# A nanobody against bacterial cysteine synthase

The target was a bacterial cysteine synthase, the enzyme that completes cysteine biosynthesis. Its site was mostly helical, with one stretch running from W112 to E123 and another from P160 to M168. A strand carrying L81, R82 and V83 lay alongside, with the loop residues Q37, P84 and D157.

Target sequence: MPSWVVMSAGTGGTSATIGRYIRCQGYDTQLMVVDPQNSVFLDYWQSRDAGLRSPVGSKIEGIGRPRVEPSFIPDVVDEMLRVPDAASVATAHWLETQLGRKVGASTGTNMWGALQLAVRMREAGKTGSIVTLLCDSGERYLDTYYNAGWVQANIGDIAPWKTQIAGMLK

Starting nanobody: QVQLAESGGGLVQPGGSLRLSCSASGGYSDTYLNGWYRQAPGKQRELVASINEFIRGYTNYADSVKGRFTISRDNVEKRVYLEMNNLKPEDTAVYYCNALVVSGSYWGQGTQVTVSS

The predicted pose of the binder on its target:
Amino acid sequence: MPSWVVMSAGTGGTSATIGRYIRCQGYDTQLMVVDPQNSVFLDYWQSRDAGLRSPVGSKIEGIGRPRVEPSFIPDVVDEMLRVPDAASVATAHWLETQLGRKVGASTGTNMWGALQLAVRMREAGKTGSIVTLLCDSGERYLDTYYNAGWVQANIGDIAPWKTQIAGMLK
Amino acid sequence: QVQLAESGGGLVQPGGSLRLSCSASGGYSDTYLNGWYRQAPGKQRELVASINEFIRGYTNYADSVKGRFTISRDNVEKRVYLEMNNLKPEDTAVYYCNALVVSGSYWGQGTQVTVSS
């Protein structure tokens, strides 16, 4: 069994199923759910306020919600991390250099969380594995997440986030 | 909007020390991490040091400054410091404070550090 499962949430149904399974089986595996900008899941996980709203939605396709979803179950989520959109895109770009193929930005969101946990484990002298999800082919996003002009206009400067990834890997 | 202000730059002789300070004000959600960057004339801006809030203050340093520079943060006053010891001429640059937060990356105006005999 892995030490960590890292994933994002759309409706919250998958994280609920995985988190319930881990707890039902008594595994030591921990569940991290990463949450993009303009999503209320992390805020709900912290406050338990089901009335939370965001005036805008996530720019990372397929994940995050501007309203609390009934299918998202905060009690089975061990840790959450807010991931800036620029970190997600920077990480997707880094993954392309590692995998030899483009991935979706939500995979970048997941992997950013996984990289943070990997550094935490290294600094603590802990061993173990981290499992995450590859969500989409990046070929759908050639005009968006893999277009420098679009990224600058809609996401912002990703260079500082790429610098942080490089630092974490050394 | 986050506003950053640097201080502590100046002229110092080789082997000397300086302490840079960066204060943050304005509205922003969570600070993800803070950094000091520098840019020498004709060169690209480079990371000098960063401190990560998620990994309990995990710090990262450029190889050229390891053992000489120390980054630290006062989370209550929202201040970030860079202690610079055993300064060398190649440390001469404009030093920029940076905050990486959920809404974006914010930069100060920079402070000049000059190491010259």

Residues are numbered sequentially along each chain, without an antibody numbering scheme. All structures and effects described here were computed, and none was measured. Each mutant was compared with its parent, the best design up to that point, and substitutions always refer to the nanobody.

## CDR2 and the flanking loops

The first mutant was L33I/F54L/V102L. In the parent, L33 of CDR1 rested on the target's Q164, and F54 of CDR2 spread across target residues M32, E79, L81, Q116 and R120. V102 of CDR3 touched the target's Q37 and R82, with a backbone hydrogen bond to Q37. When these substitutions were applied, predicted binding weakened sharply. The mutant had no reliable placement on the target, and no single change could be blamed.

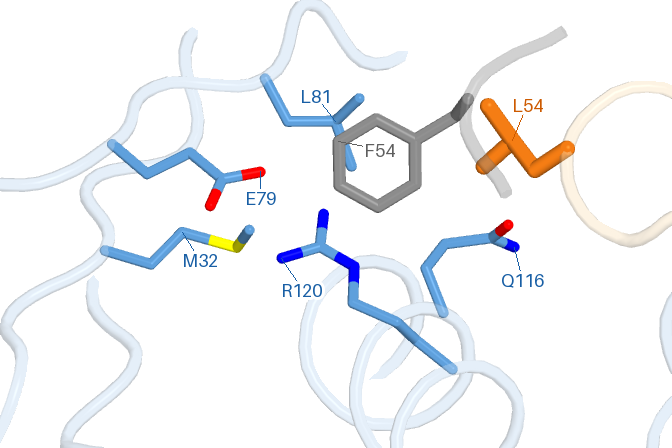
F54L near target M32, E79, L81, Q116 and R120, with the old side chain gray, the new one orange and target residues blue, as in every close-up. Throughout, dashed lines are the polar contacts of just the one model drawn; some don't hold up in repeat predictions, and the text doesn't count them.

F54L/I55L/S105A changed F54 together with I55, which lay against the target's Q116, V119 and R120, and S105, which grazed its P160. Making these changes sent predicted binding down. The docking was uncertain, so there were no contacts to explain why such conservative substitutions cost anything.

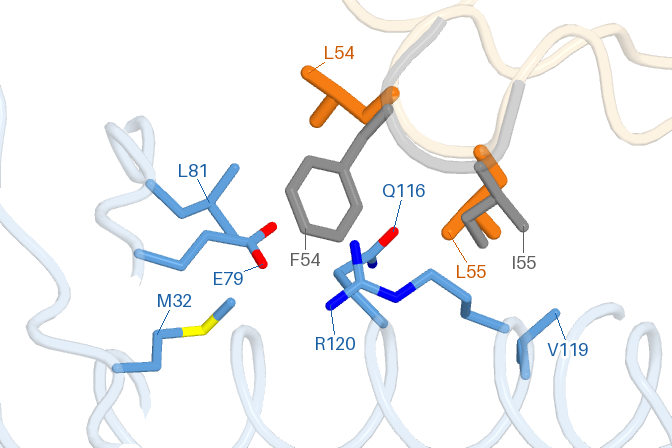
F54L and I55L with target L81, Q116, V119 and R120.

F54N/Y58H/L100I altered F54 and two other contact residues. Y58 had covered the target's V119 and E123 and hydrogen-bonded to R122, while L100 sat on its P160 and W161. In silico, affinity fell far below the parent's, and no convincing complex emerged. Trading two large rings for smaller polar groups may have removed too much packing surface.

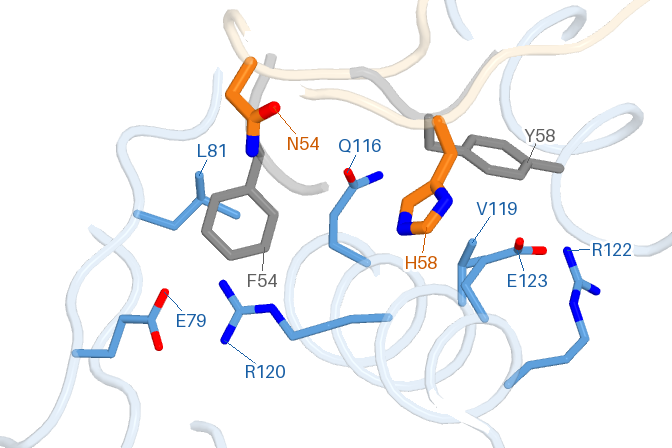
F54N and Y58H laid onto the parent's pose, with target L81, Q116, V119, R122 and E123.

L33T/L100P/S105A replaced the leucines facing the target's Q164 and its P160–W161 pair, along with the peripheral S105. Modelled binding afterward was much weaker, with no settled orientation. Both leucine replacements had less reach, and proline could also have distorted the base of CDR3.

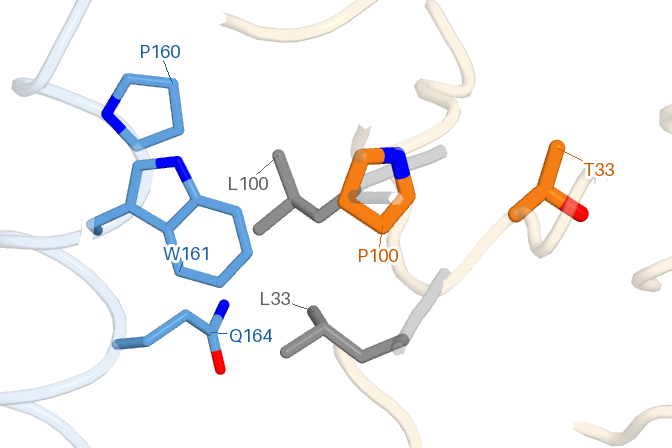
L100P and L33T laid onto the parent's pose, with target P160, W161 and Q164.

N52S/F54I/I55K concentrated on CDR2, where N52 hydrogen-bonded to the target's Q116 and both F54 and I55 packed against that same glutamine. For this mutant, predicted affinity declined steeply and the binding mode was unresolved. Serine might have been too short for the hydrogen bond, and lysine would have brought positive charge close to the target's R120.

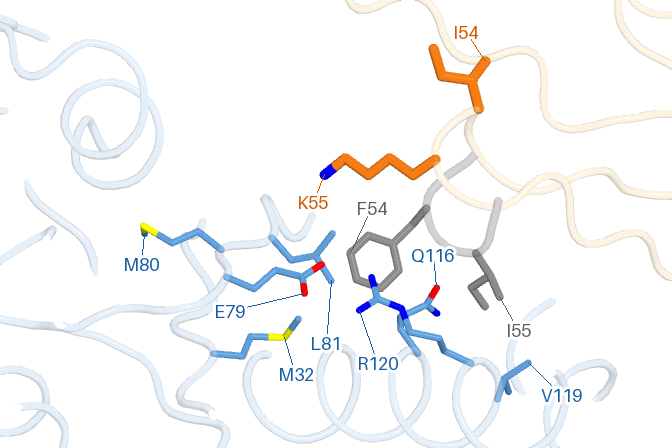
F54I and I55K laid onto the parent's pose, with target L81, Q116, V119 and R120.

L33Y/F54V/L100I touched all three loops, at the residues lying on the target's Q164, L81 and W161, respectively. Its computed effect was to reduce binding greatly, leaving no trustworthy pose. Tyrosine added bulk, while valine and isoleucine branch next to the backbone, so a poor fit was plausible at any of the three positions.

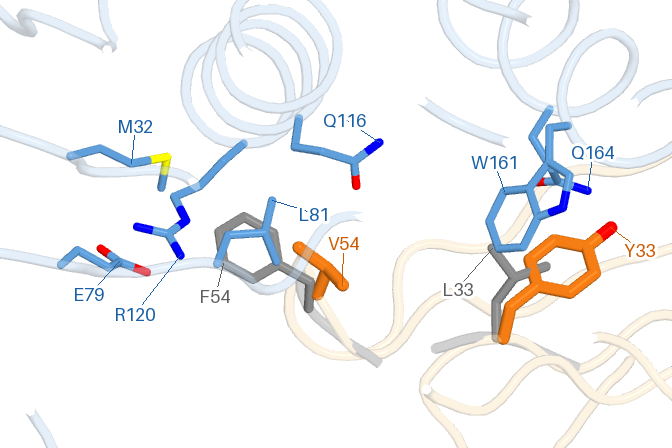
F54V and L33Y laid onto the parent's pose, with target L81, Q116, R120, W161 and Q164.

I55H changed only the isoleucine resting on the target's Q116, V119 and R120. With it applied, contact with the target was expected to weaken severely, and the nanobody could not be placed with confidence. V119 and the hydrocarbon portions of its neighbors probably suited an aliphatic side chain better than a flat, polar ring.

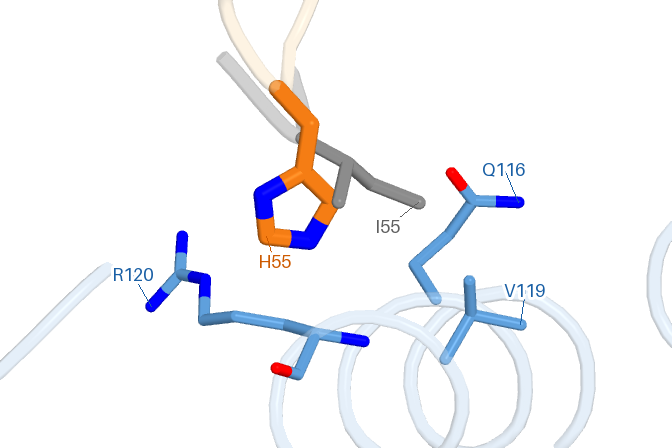
I55H laid onto the parent's pose, with target Q116, V119 and R120.

S50N/N52H/Y58T replaced three hydrogen-bonding residues, whose target partners were Q164, Q116 and R122, respectively. Making these substitutions drove predicted binding far down, without a dependable docked structure. All three replacements could still form hydrogen bonds, but their different lengths probably put the polar groups out of position.

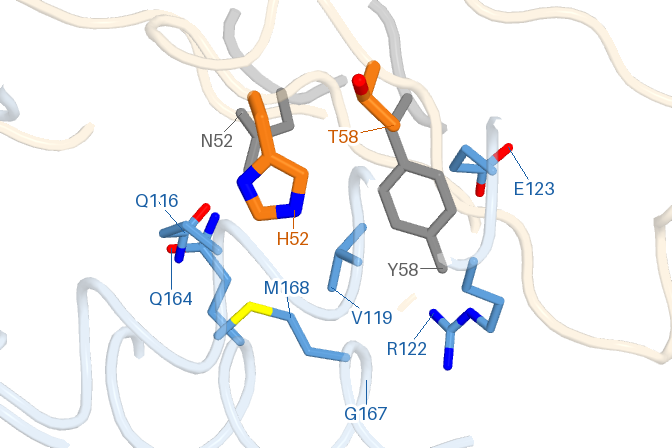
N52H and Y58T with target Q116, V119, R122, E123 and Q164.

## The target's strand and central helices

N34D/V101T/V102L combined changes in CDR1 and CDR3. N34 had no consistent target contact, V101 brushed the target's P84 and W161, and V102 met its Q37 and R82. In silico, affinity improved, and this mutant became the parent.

L102 kept the valine's contacts, including the backbone hydrogen bond, and also reached the target's P84. The nanobody's L33 gained packing on target W112 and W161, while D34 and T101 remained marginal to the interface. The longer leucine was a plausible contributor, but the three substitutions were never tested separately.

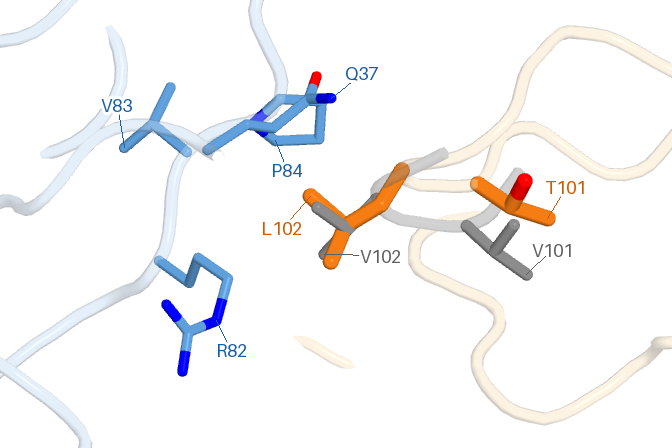
V102L and V101T with target Q37, R82, V83 and P84.

Y32F/L33K altered adjacent CDR1 residues. In the new parent, Y32 lay on the target's R82 and P84, and L33 on its W112, W161 and Q164. Predicted binding after the change was far weaker, and no credible pose was found. Placing a charge against two tryptophans may have been costly, although the loss of the tyrosine hydroxyl could also have mattered.

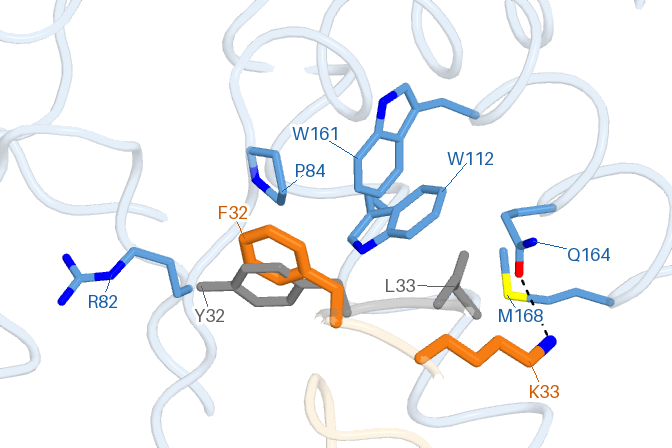
Y32F and L33K with target R82, P84, W112, W161 and Q164.

I55L, on its own, moved the branch point of the side chain facing the target's Q116, V119 and R120. For this mutant, computed affinity improved, and it became the parent. Leucine touched the same three residues. Elsewhere, Y58 gained a hydrogen bond to target E123, and L102 lost its packing on target R82. Given the earlier histidine result, the position seemed to favor an aliphatic group, with leucine's shape perhaps letting CDR2 settle better.

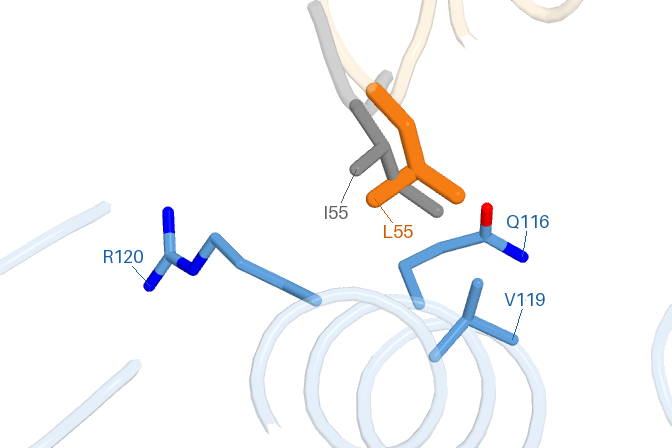
I55L with target Q116, V119 and R120.

L33G/D34T removed the side chain lying on the target's W112, W161 and Q164 and changed an aspartate that only skimmed Q164. The predicted effect was to reduce binding. G33 and T34 made only glancing contact with Q164, and the hydrogen bonds from S50 and N52 disappeared. Y32 and Y58 picked up contacts, but these apparently did not compensate for the losses.

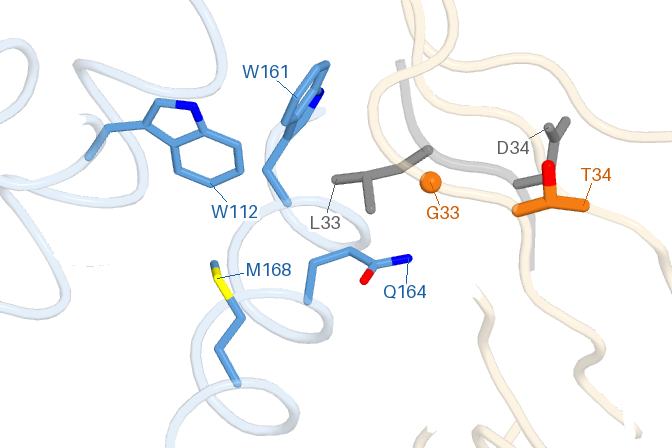
L33G and D34T with target W112, W161, Q164 and M168.

## The surface around W112 and W161

S50T/F54L changed the serine bonded to the target's Q164 and the phenylalanine, which by now lay on target L81, P84, W112 and Q116. When both were applied, modelled binding weakened drastically and the placement became unreliable. Threonine's extra methyl might have crowded the hydrogen bond, but this pair alone could not separate that from the loss of the ring.

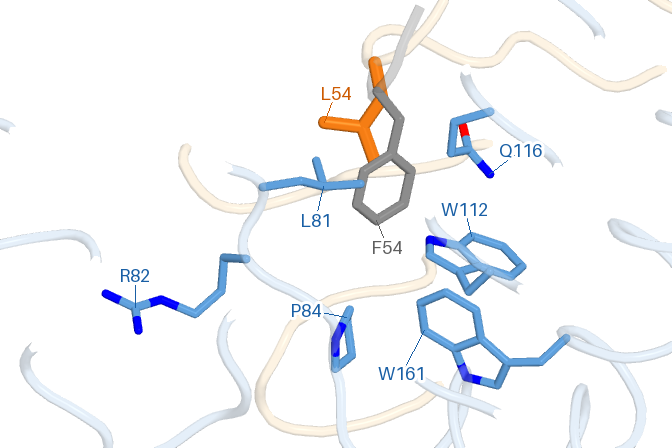
F54L with target L81, P84, W112 and Q116.

L33R/L102V put arginine in place of the leucine on the target's tryptophans and restored valine where L102 met target Q37 and P84. Making this pair sent predicted binding a long way down, with no well-defined complex. As with lysine, a charged residue at position 33 was suspect, though the reversion may have added to the loss.

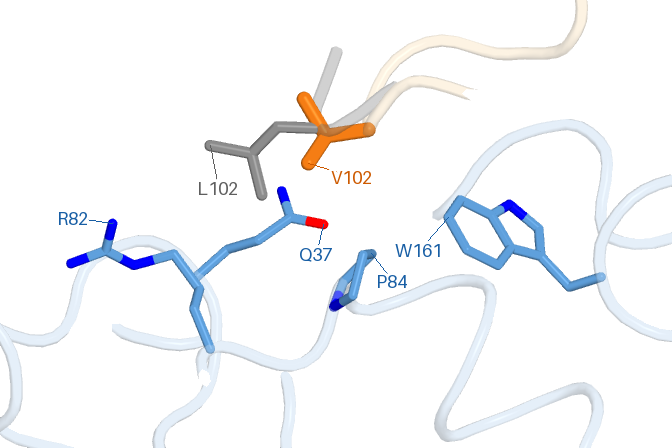
L102V with target Q37, R82, P84 and W161.

L33I changed only the shape of the side chain against the target's W112, W161 and Q164. In silico, affinity dropped far below the parent's, and no pose was convincing. Since the two residues are isomers, greasiness alone was evidently insufficient. Every replacement tried here had appeared in a poorer mutant, consistent with a need for leucine's particular shape.

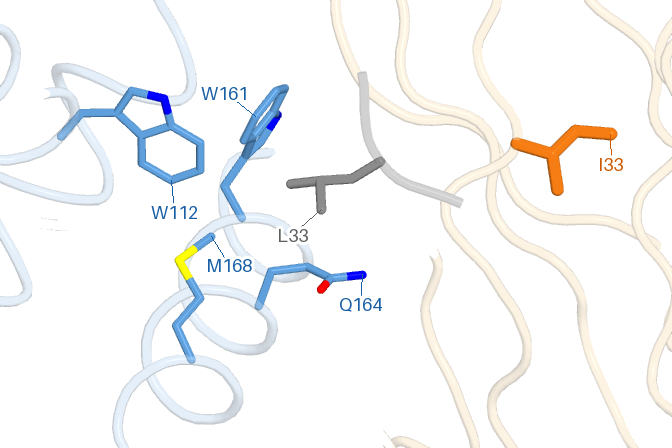
L33I laid onto the parent's pose, with target W112, W161, Q164 and M168.

F54N, by itself, exchanged the ring on the target's L81, P84, W112 and Q116 for a small amide. Predicted binding afterward was weaker. N54 made no lasting contact, L55 lost target R120, and Y58 lost its bond to target E123, although Y32 gained interactions with target R82 and W112. This largely nonpolar patch probably needed a hydrophobic partner.

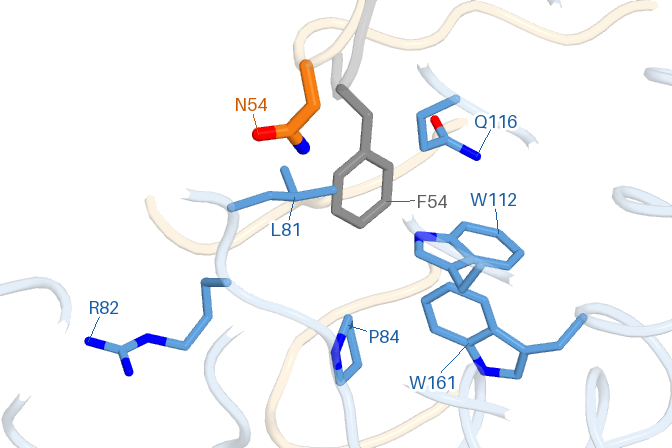
F54N with target L81, P84, W112 and Q116.

F54L/S105A changed the same phenylalanine and the serine that lightly touched the target's D157 and P160. For this mutant, predicted affinity improved, and both substitutions were kept. L54 held on to target L81, W112 and Q116 but gave up P84, L55 lost target Q116, and A105 stayed peripheral. Y32 gained packing on target R82 and W161 and a hydrogen bond to the R82 backbone.

Leucine may have preserved the hydrophobic contact while letting Y32 settle in, though neither substitution was isolated. The result made S50T the likelier culprit in S50T/F54L. It also showed the importance of context, because F54L/I55L/S105A had lowered predicted binding before N34D/V101T/V102L was in place.

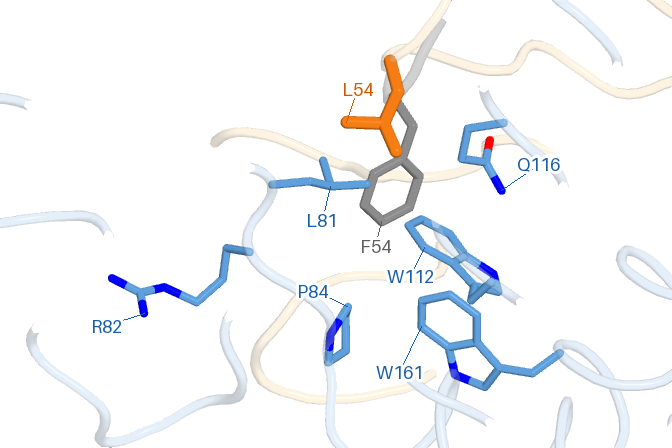
F54L with target L81, R82, P84, W112, Q116 and W161.

## The interface as a whole

The best design carried N34D/F54L/I55L/V101T/V102L/S105A. It had a confidently modelled interface and was predicted to bind far better than the starting nanobody.

Final nanobody: QVQLAESGGGLVQPGGSLRLSCSASGGYSDTYLDGWYRQAPGKQRELVASINELLRGYTNYADSVKGRFTISRDNVEKRVYLEMNNLKPEDTAVYYCNALTLSGAYWGQGTQVTVSS

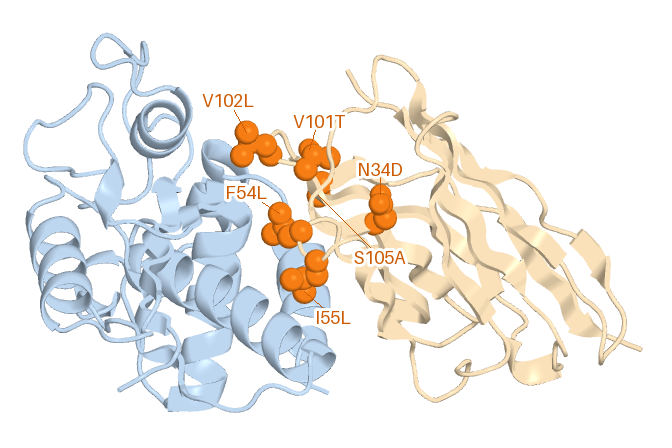
The final complex, with the target pale blue, the nanobody pale orange and side chains that differ from the start as orange spheres.

The predictions favored well-fitted aliphatic side chains on this target. The clearest cases were the nanobody's L33, on target W161 and Q164, and L55, on V119 and R120. Leucine also served at position 54 against L81 and W112, at 100 against P160 and W161, and at 102 against Q37, R82 and P84, though that evidence came from combined substitutions.

Around this packing, the favored design kept Y32 across the target's strand and tryptophans, and Y58 bonded to target R122 and E123. Its short polar residues S50 and N52 paired with target Q164 and Q116, and the backbone at 102 bonded to Q37. The framework contributed too, with Y37 and L47 on target T163, N60 bonded to the G167 backbone, and W107 on P160.

The predictions argued against isoleucine at 33, histidine at 55 and asparagine at 54, each tested alone. Less directly, they disfavored positive charge at 33 or 55, glycine at 33, and reshaping the hydrogen-bonding residues. Even a conservative substitution needed to be judged alongside the rest of the interface.